# Interface substitutions in a minibinder against MraZ

The target was the transcriptional regulator MraZ from Bacillota.

Target sequence: MLIGSYTHNVDAKGRIFIPAKWREDLGDTIIVTRGLMGDESRCLFAMSVESWKEYAARFSQLPITDASAQDIRRITFANACDCELDKQGRVLISSNLREFAGLENEATLIGVDNRVEIWSSKNWERKNALIAERCDKELERLARLGI

Starting binder sequence: STEADRLLDEIDRLVDENASEDEIKAVNQKLLRAVKKASKAERIAAMKKADKINNKVGRKYGMDSPMFDLESEALAKIEYMVDQ

Predicted complex (target, then binder):
């Protein structure tokens, strides 16, 4: 189970250090692609090969005649890279994926159970603040319901 | 002001002076010992400074050079310690 938040630099080659605590779960080959968010947020999803197969299998259930679903499938698969963890514990993120996520010199990595999300640290700060605000409102609503 | 900060300044100077890989490697070993003893805040500061040096090494020697690999390895070990 992938949990926690880590902030690391993107080196001059475009490599990012993967926290040692996650490497057993992720394995030596990590699949990285564009993150699918329900809003305008831009992050990357990084998964073990096994988690990727489960994630990818969900797209096979989408109707071929559904153009929007097929475009999402195209973006996800066409941009997917199998990235090998190097001896120093880093993976190389392609320039295309770094441009999509706005990664320059610092990234924040978020564990989300069966995936890692890779964010520019600036975008994560903004997203995290919005999440915190939404959670406060939802907890207030739940409190009115007696929780 | 810390020992790690002083050693990073020494590495930065050695890079500017075109010091040998062996000379820089020796200072890296001292640096890693100092970072291991440092607080989390000091480790994060060291990581940021080591990253700037690593980028300078990449520009000066090339990103496929042995010098870049040497400094990239040191940076990775500091990153590991920050995560602990």
């Amino acid at each position: 189970m992938l949990i926690g938040s880590y902030t690391h630099n993107v080196d001059a080659k475009g490599r990012i250090f993967i926290p040692a605590k996650w490497r057993e779960d992720l394995g030596d080959t990590i699949i990285v692609t564009r993150g699918l968010m329900g809003d305008e947020s831009r992050c990357l999803f990084a998964m073990s090969v096994e988690s990727w197969k489960e994630y990818a299998a969900r797209f096979s259930q989408l109707p071929i005649t559904d153009a929007s679903a097929q475009d999402i499938r195209r973006i996800t698969f066409a941009n997917a890279c199998d990235c090998e963890l190097d001896k120093q514990g880093r993976v190389l993120i392609s320039s295309n994926l770094r441009e999509f996520a706005g990664l320059e010199n610092e990234a924040t990595l978020i564990g989300v159970d069966n995936r890692v999300e890779i964010w520019s640290s600036k975008n994560w700060e903004r997203k995290n603040a919005l999440i915190a605000e939404r959670c406060d409102k939802e907890l207030e609503r739940l409190a009115r319901l007696g929780i | 002001s810390t020992e790690a900060d002083r050693l990073l300044d020494e590495i930065d100077r050695l890079v500017d002076e075109n010091a040998s890989e062996d000379e820089i490697k020796a200072v890296n070993q001292k640096l890693l010992r100092a970072v291991k003893k440092a607080s989390k805040a000091e480790r994060i500061a060291a990581m940021k400074k080591a990253d700037k040096i690593n980028n300078k090494v990449g520009r000066k020697y090339g990103m496929d050079s042995p010098m870049f690999d040497l400094e990239s390895e040191a940076l990775a070990k500091i990153e590991y310690m920050v995560d602990q």

All structures and binding effects described here were computed, and however plausible, none was measured.

## The strand residues around target H8 and N9

The substitution D83A replaced an aspartate in binder helix 4 that lay against target Y6 and hydrogen-bonded to target H8. The variant was predicted to bind less well than the starting design, which remained the reference (the best design so far). It could not be placed reliably on MraZ, and alanine presumably forfeited the hydrogen bond.

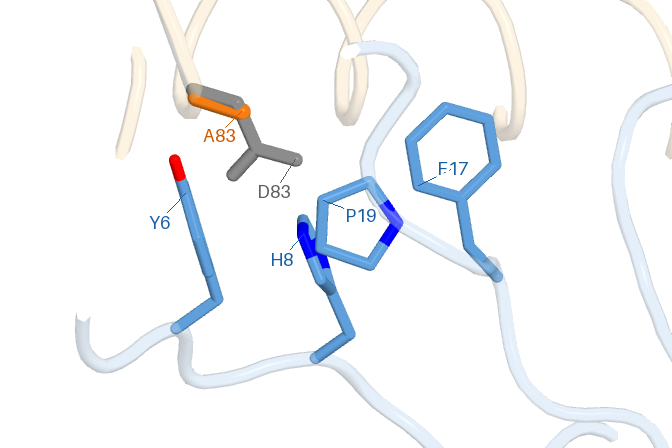
D83A laid onto the reference pose, with the old side chain gray, the new one orange and target Y6, H8, F17 and P19 blue. Only one of the repeated predictions is pictured each time, with dashes for its possible hydrogen bonds; the text goes by what most predictions agree on, which may be fewer bonds.

Next, D51N was examined in helix 3, where the aspartate rested against target N9. Predicted binding was greatly enhanced, and the variant became the reference. The asparagine kept that contact, while binder S72 lost a hydrogen bond to target R90. Removing the charge may have helped, but the contacts did not explain the gain.

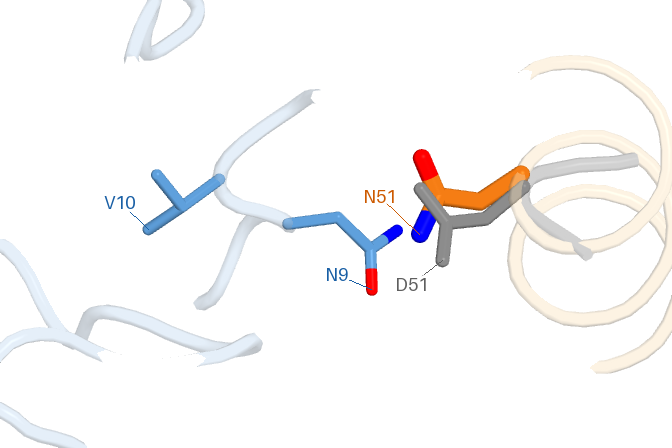
D51N beside target N9 and V10.

N51L/L75E/E79L changed that asparagine and two helix 4 residues: L75, which grazed target R90, and E79, which lay against target H8 and F17 and formed a salt bridge with R90. The combination severely hindered modelled binding and was dropped. No dependable pose emerged, and no single substitution could be blamed.

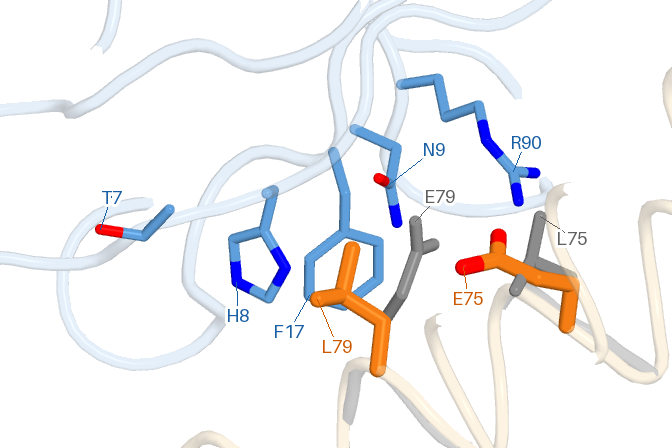
E79L and L75E laid onto the reference pose near target H8, F17 and R90.

## The target loop at K87 and Q88

E73T shortened a helix 4 residue that only brushed target Q88. The variant was a better predicted binder and became the reference. T73 hydrogen-bonded to Q88, while binder D69 gained its own hydrogen bond to Q88 and a salt bridge with target K87. The small, neutral threonine may have let the helix settle against this loop.

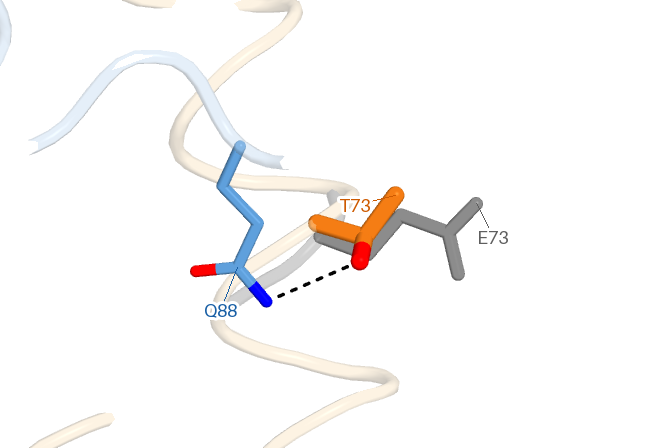
E73T beside target Q88.

D69H/E79A/Y80G altered that aspartate, the glutamate paired with target R90, and a tyrosine resting on target A20. Computed binding was sharply diminished, and the reference stood. The pose was uncertain, but removing two salt-bridging carboxylates and an aromatic ring probably weakened much of the helix 4 interface.

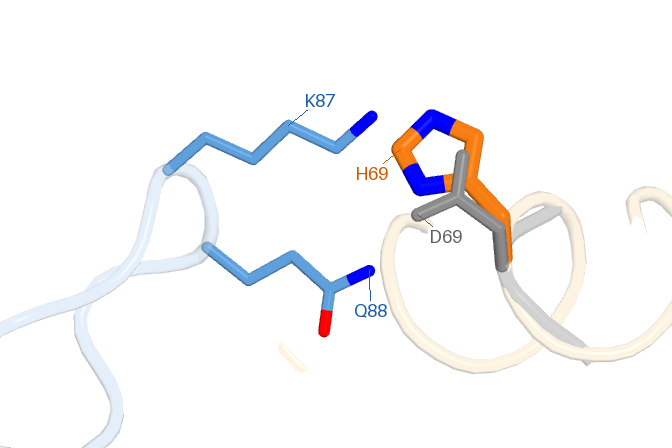
D69H laid onto the reference pose beside target K87 and Q88.

In K48L/A76L/E79G, the original helix 3 lysine had skimmed target N9 and E106, the alanine had sat against target F17 and Q88, and the glutamate had met target H8, F17 and R90. The set strongly hindered predicted binding and was discarded. Without a reliable pose, crowding by L76 and helix destabilization by G79 were only possible explanations.

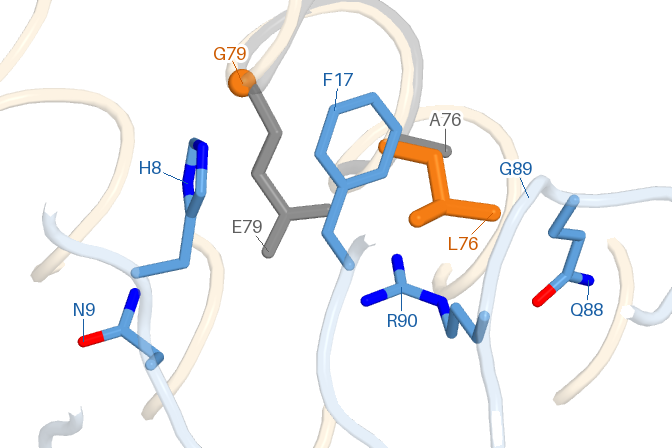
A76L and E79G laid onto the reference pose near target H8, F17, Q88 and R90.

## Target K13, R15 and R90 and the adjoining surface

D64N/F68Y/S72A replaced a loop aspartate paired with target K13, a helix 4 phenylalanine lying against K13, and a serine hydrogen-bonded to target R15 and, through a backbone interaction, R90. The variant was a far worse predicted binder and was not kept. Its placement was unresolved, although depriving basic target residues of polar partners may have contributed.

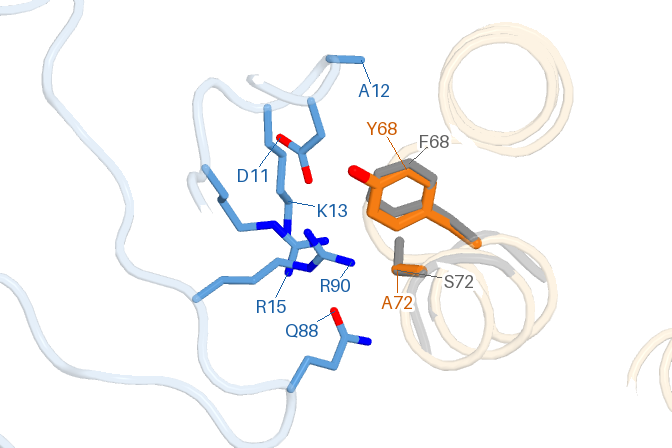
F68Y and S72A laid onto the reference pose near target K13, R15 and R90.

E79Q neutralized the glutamate that touched target H8 and F17 and paired with R90. Predicted binding fell steeply, leaving the reference unchanged. Glutamine kept the packing but lost the salt bridge. Despite some new contacts elsewhere, binder N55 lost its hydrogen bond to the backbone of target A12, and binder D69 lost bonds to target K87 and Q88. Leaving R90 without an acidic partner was a likely cause.

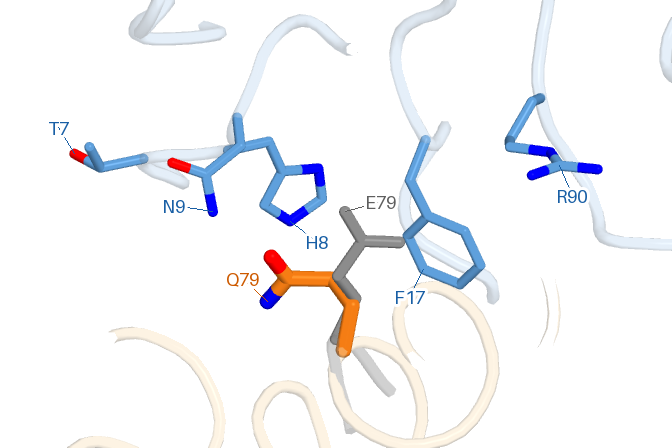
E79Q among target H8, F17 and R90.

M63Q changed a loop methionine that lay against target A12 and K13 and made a backbone hydrogen bond with K13. It hindered modelled binding and was dropped. Glutamine retained only the K13 packing. Binder D64 lost its K13 salt bridge, F68 shifted from target K13 to R15, and S72 traded a hydrogen bond to target R15 for one to R90. The rearrangement apparently gave too little in return.

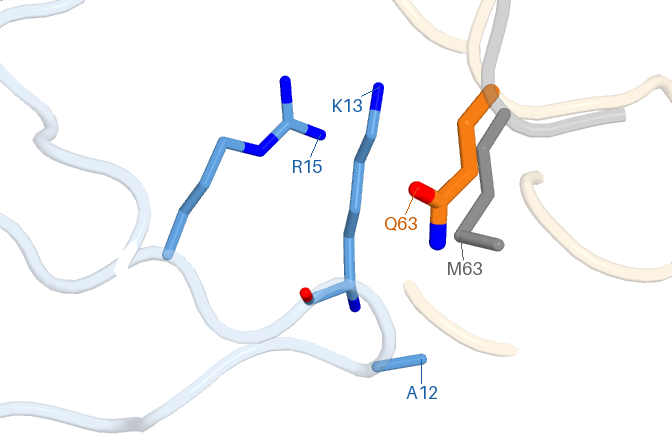
M63Q beside target A12, K13 and R15.

L75Q put a polar amide in place of the leucine that grazed target R90. The variant was predicted to bind far worse than the reference and was set aside. No trustworthy pose was obtained. So slight an original contact did not explain the loss, though the site may need a nonpolar side chain.

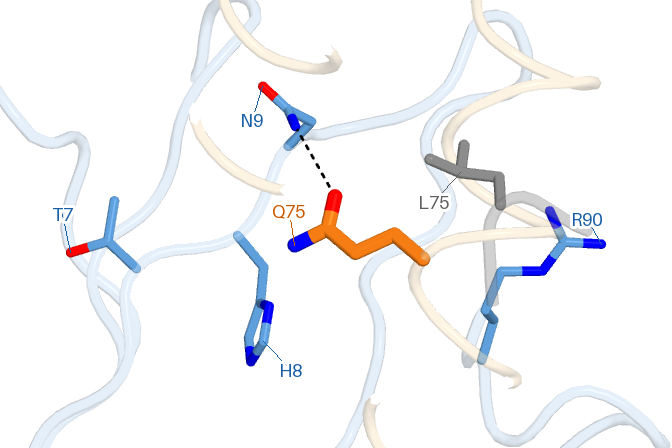
L75Q near target H8, N9 and R90.

F68N/S72E/T73I was examined next, at residues that had respectively touched target K13, hydrogen-bonded to target R15 and R90, and hydrogen-bonded to target Q88. Computed binding was greatly diminished, and the reference stayed. The variant lacked a well-defined pose, and loss of the two small hydroxyl side chains was one possible cause.

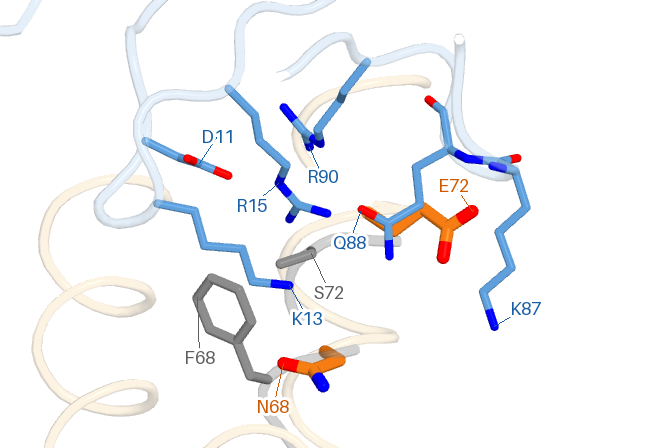
S72E and F68N laid onto the reference pose near target K13, R15, Q88 and R90.

T73I/L75H/A76G replaced the threonine bonded to target Q88, the leucine near target R90 and the alanine against target F17 and Q88. Together they badly hindered predicted binding and were rejected. Placement was again uncertain. Isoleucine cannot form the hydroxyl's hydrogen bond, and glycine may have loosened the helix.

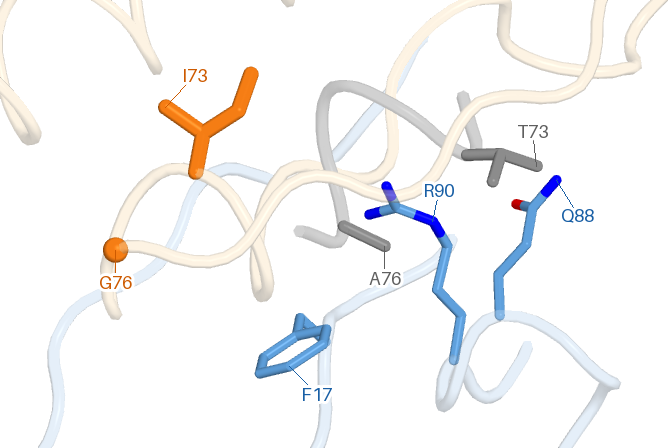
A76G and T73I laid onto the reference pose beside target F17, Q88 and R90.

D69Q removed the charge from the residue that paired with target K87 and hydrogen-bonded to Q88. The variant was a much poorer predicted binder and was not retained. Its contacts could not be assigned, but the result suggested that this lysine-bearing loop prefers a short, acidic partner.

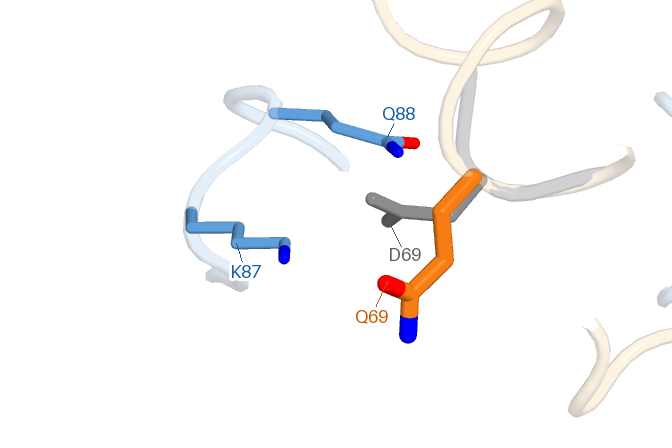
D69Q laid onto the reference pose beside target K87 and Q88.

M63D/F68E/E79Q changed the methionine on target A12 and K13, the phenylalanine on K13, and the glutamate at target H8, F17 and R90. Predicted binding was greatly enhanced, and the variant became the reference. D63 formed salt bridges with target K13 and R15, and E68 with target R15 and R90. Q79 kept its packing and hydrogen-bonded to H8. Binder M47 reached target F17, S72 moved from the arginines to target Q88, and D64 released K13. Since E79Q alone had been harmful, E68 plausibly compensated by taking over R90, although no substitution could be credited individually.

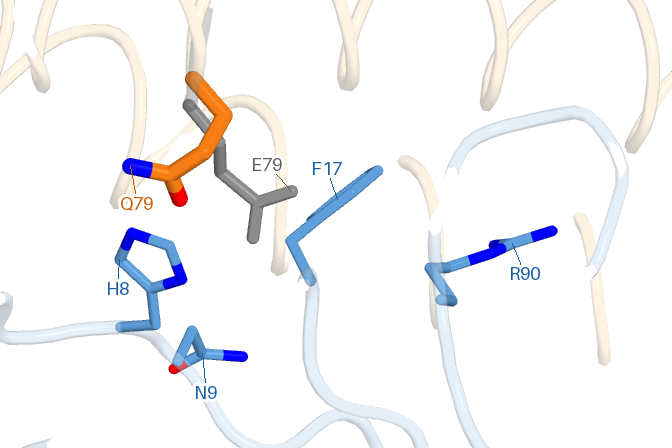
E79Q beside target H8, N9, F17 and R90.

N55A/D63E/Q79S altered the helix 3 asparagine bonded to the backbone of target A12, the aspartate bridging target K13 and R15, and the glutamine on target H8 and F17. The set strongly hindered modelled binding and was dropped. A55 made no persistent contact, and S79 scarcely reached its partners. E63 kept the R15 bridge but ceded the K13 bridge to binder D64 and approached target D11. The contacts of binder M47 with F17 and S72 with Q88 also disappeared. Lost packing and repulsion from D11 may both have contributed.

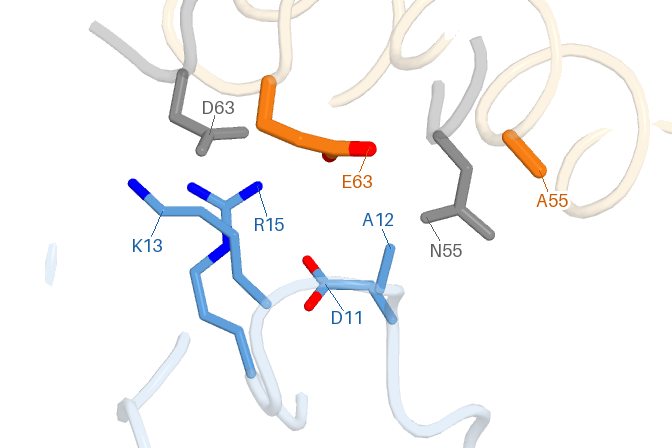
D63E and N55A near target D11, A12, K13 and R15.

Q79L replaced the glutamine that hydrogen-bonded to target H8 and lay against H8 and F17. The variant was predicted to be a far weaker binder, so the reference stood. No reliable pose was found, but a purely hydrophobic side chain seemed a poor match for the polar histidine.

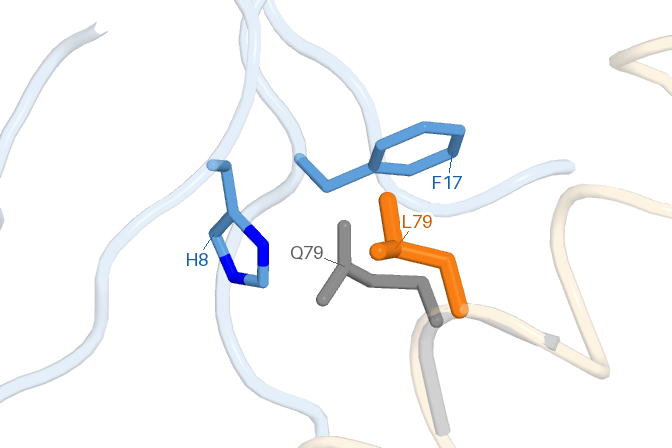
Q79L beside target H8 and F17.

E68L was examined at the glutamate bridging target R15 and R90. Computed binding dropped sharply, and the reference was retained. Leucine found no stable partner, binder D63 lost its bridge to R15, and binder S72 lost its hydrogen bond to target Q88. The carboxylate had probably supported these neighboring interactions as well as its own.

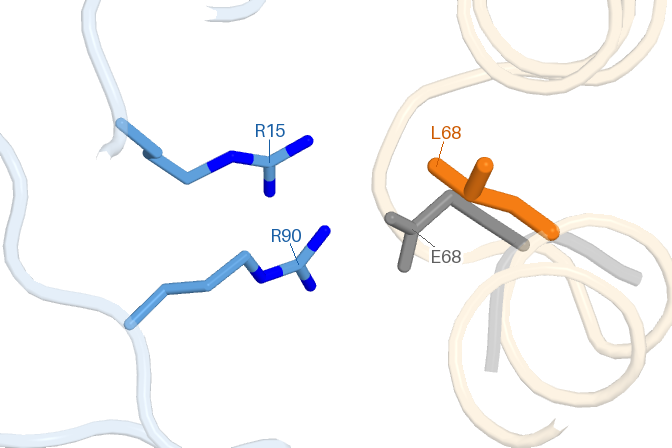
E68L beside target R15 and R90.

## The interface as a whole

The best design was D51N/M63D/F68E/E73T/E79Q. It had a confidently modelled interface and was predicted to bind far better than the start.

Final binder sequence: STEADRLLDEIDRLVDENASEDEIKAVNQKLLRAVKKASKAERIAAMKKANKINNKVGRKYGDDSPMEDLESTALAKIQYMVDQ

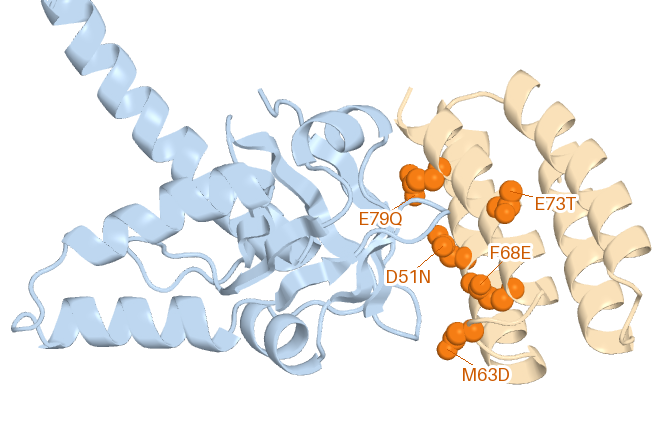
The final complex, with MraZ pale blue, the binder pale orange and side chains that differ from the start as orange spheres.

The predictions favored acidic partners for the basic residues of MraZ: binder D63 for target K13 and R15, E68 for R15 and R90, and D69 for K87. Neutral polar side chains suited binder positions 51 and 73, although T73 was not among the final contacts. Hydrogen bonds ran from binder N55 to the backbone of target A12, from S72 to target Q88, and from Q79 and D83 to target H8. Nonpolar packing came from binder M47, L75 and A76 around target F17, and from Y80 on target A20.

The predictions disfavored leucine at binder position 68 or 79, glutamine at 63, 69 or 75, and alanine at 83. Glutamine at 79 was favored only alongside D63 and E68, where target R90 still had an acidic partner.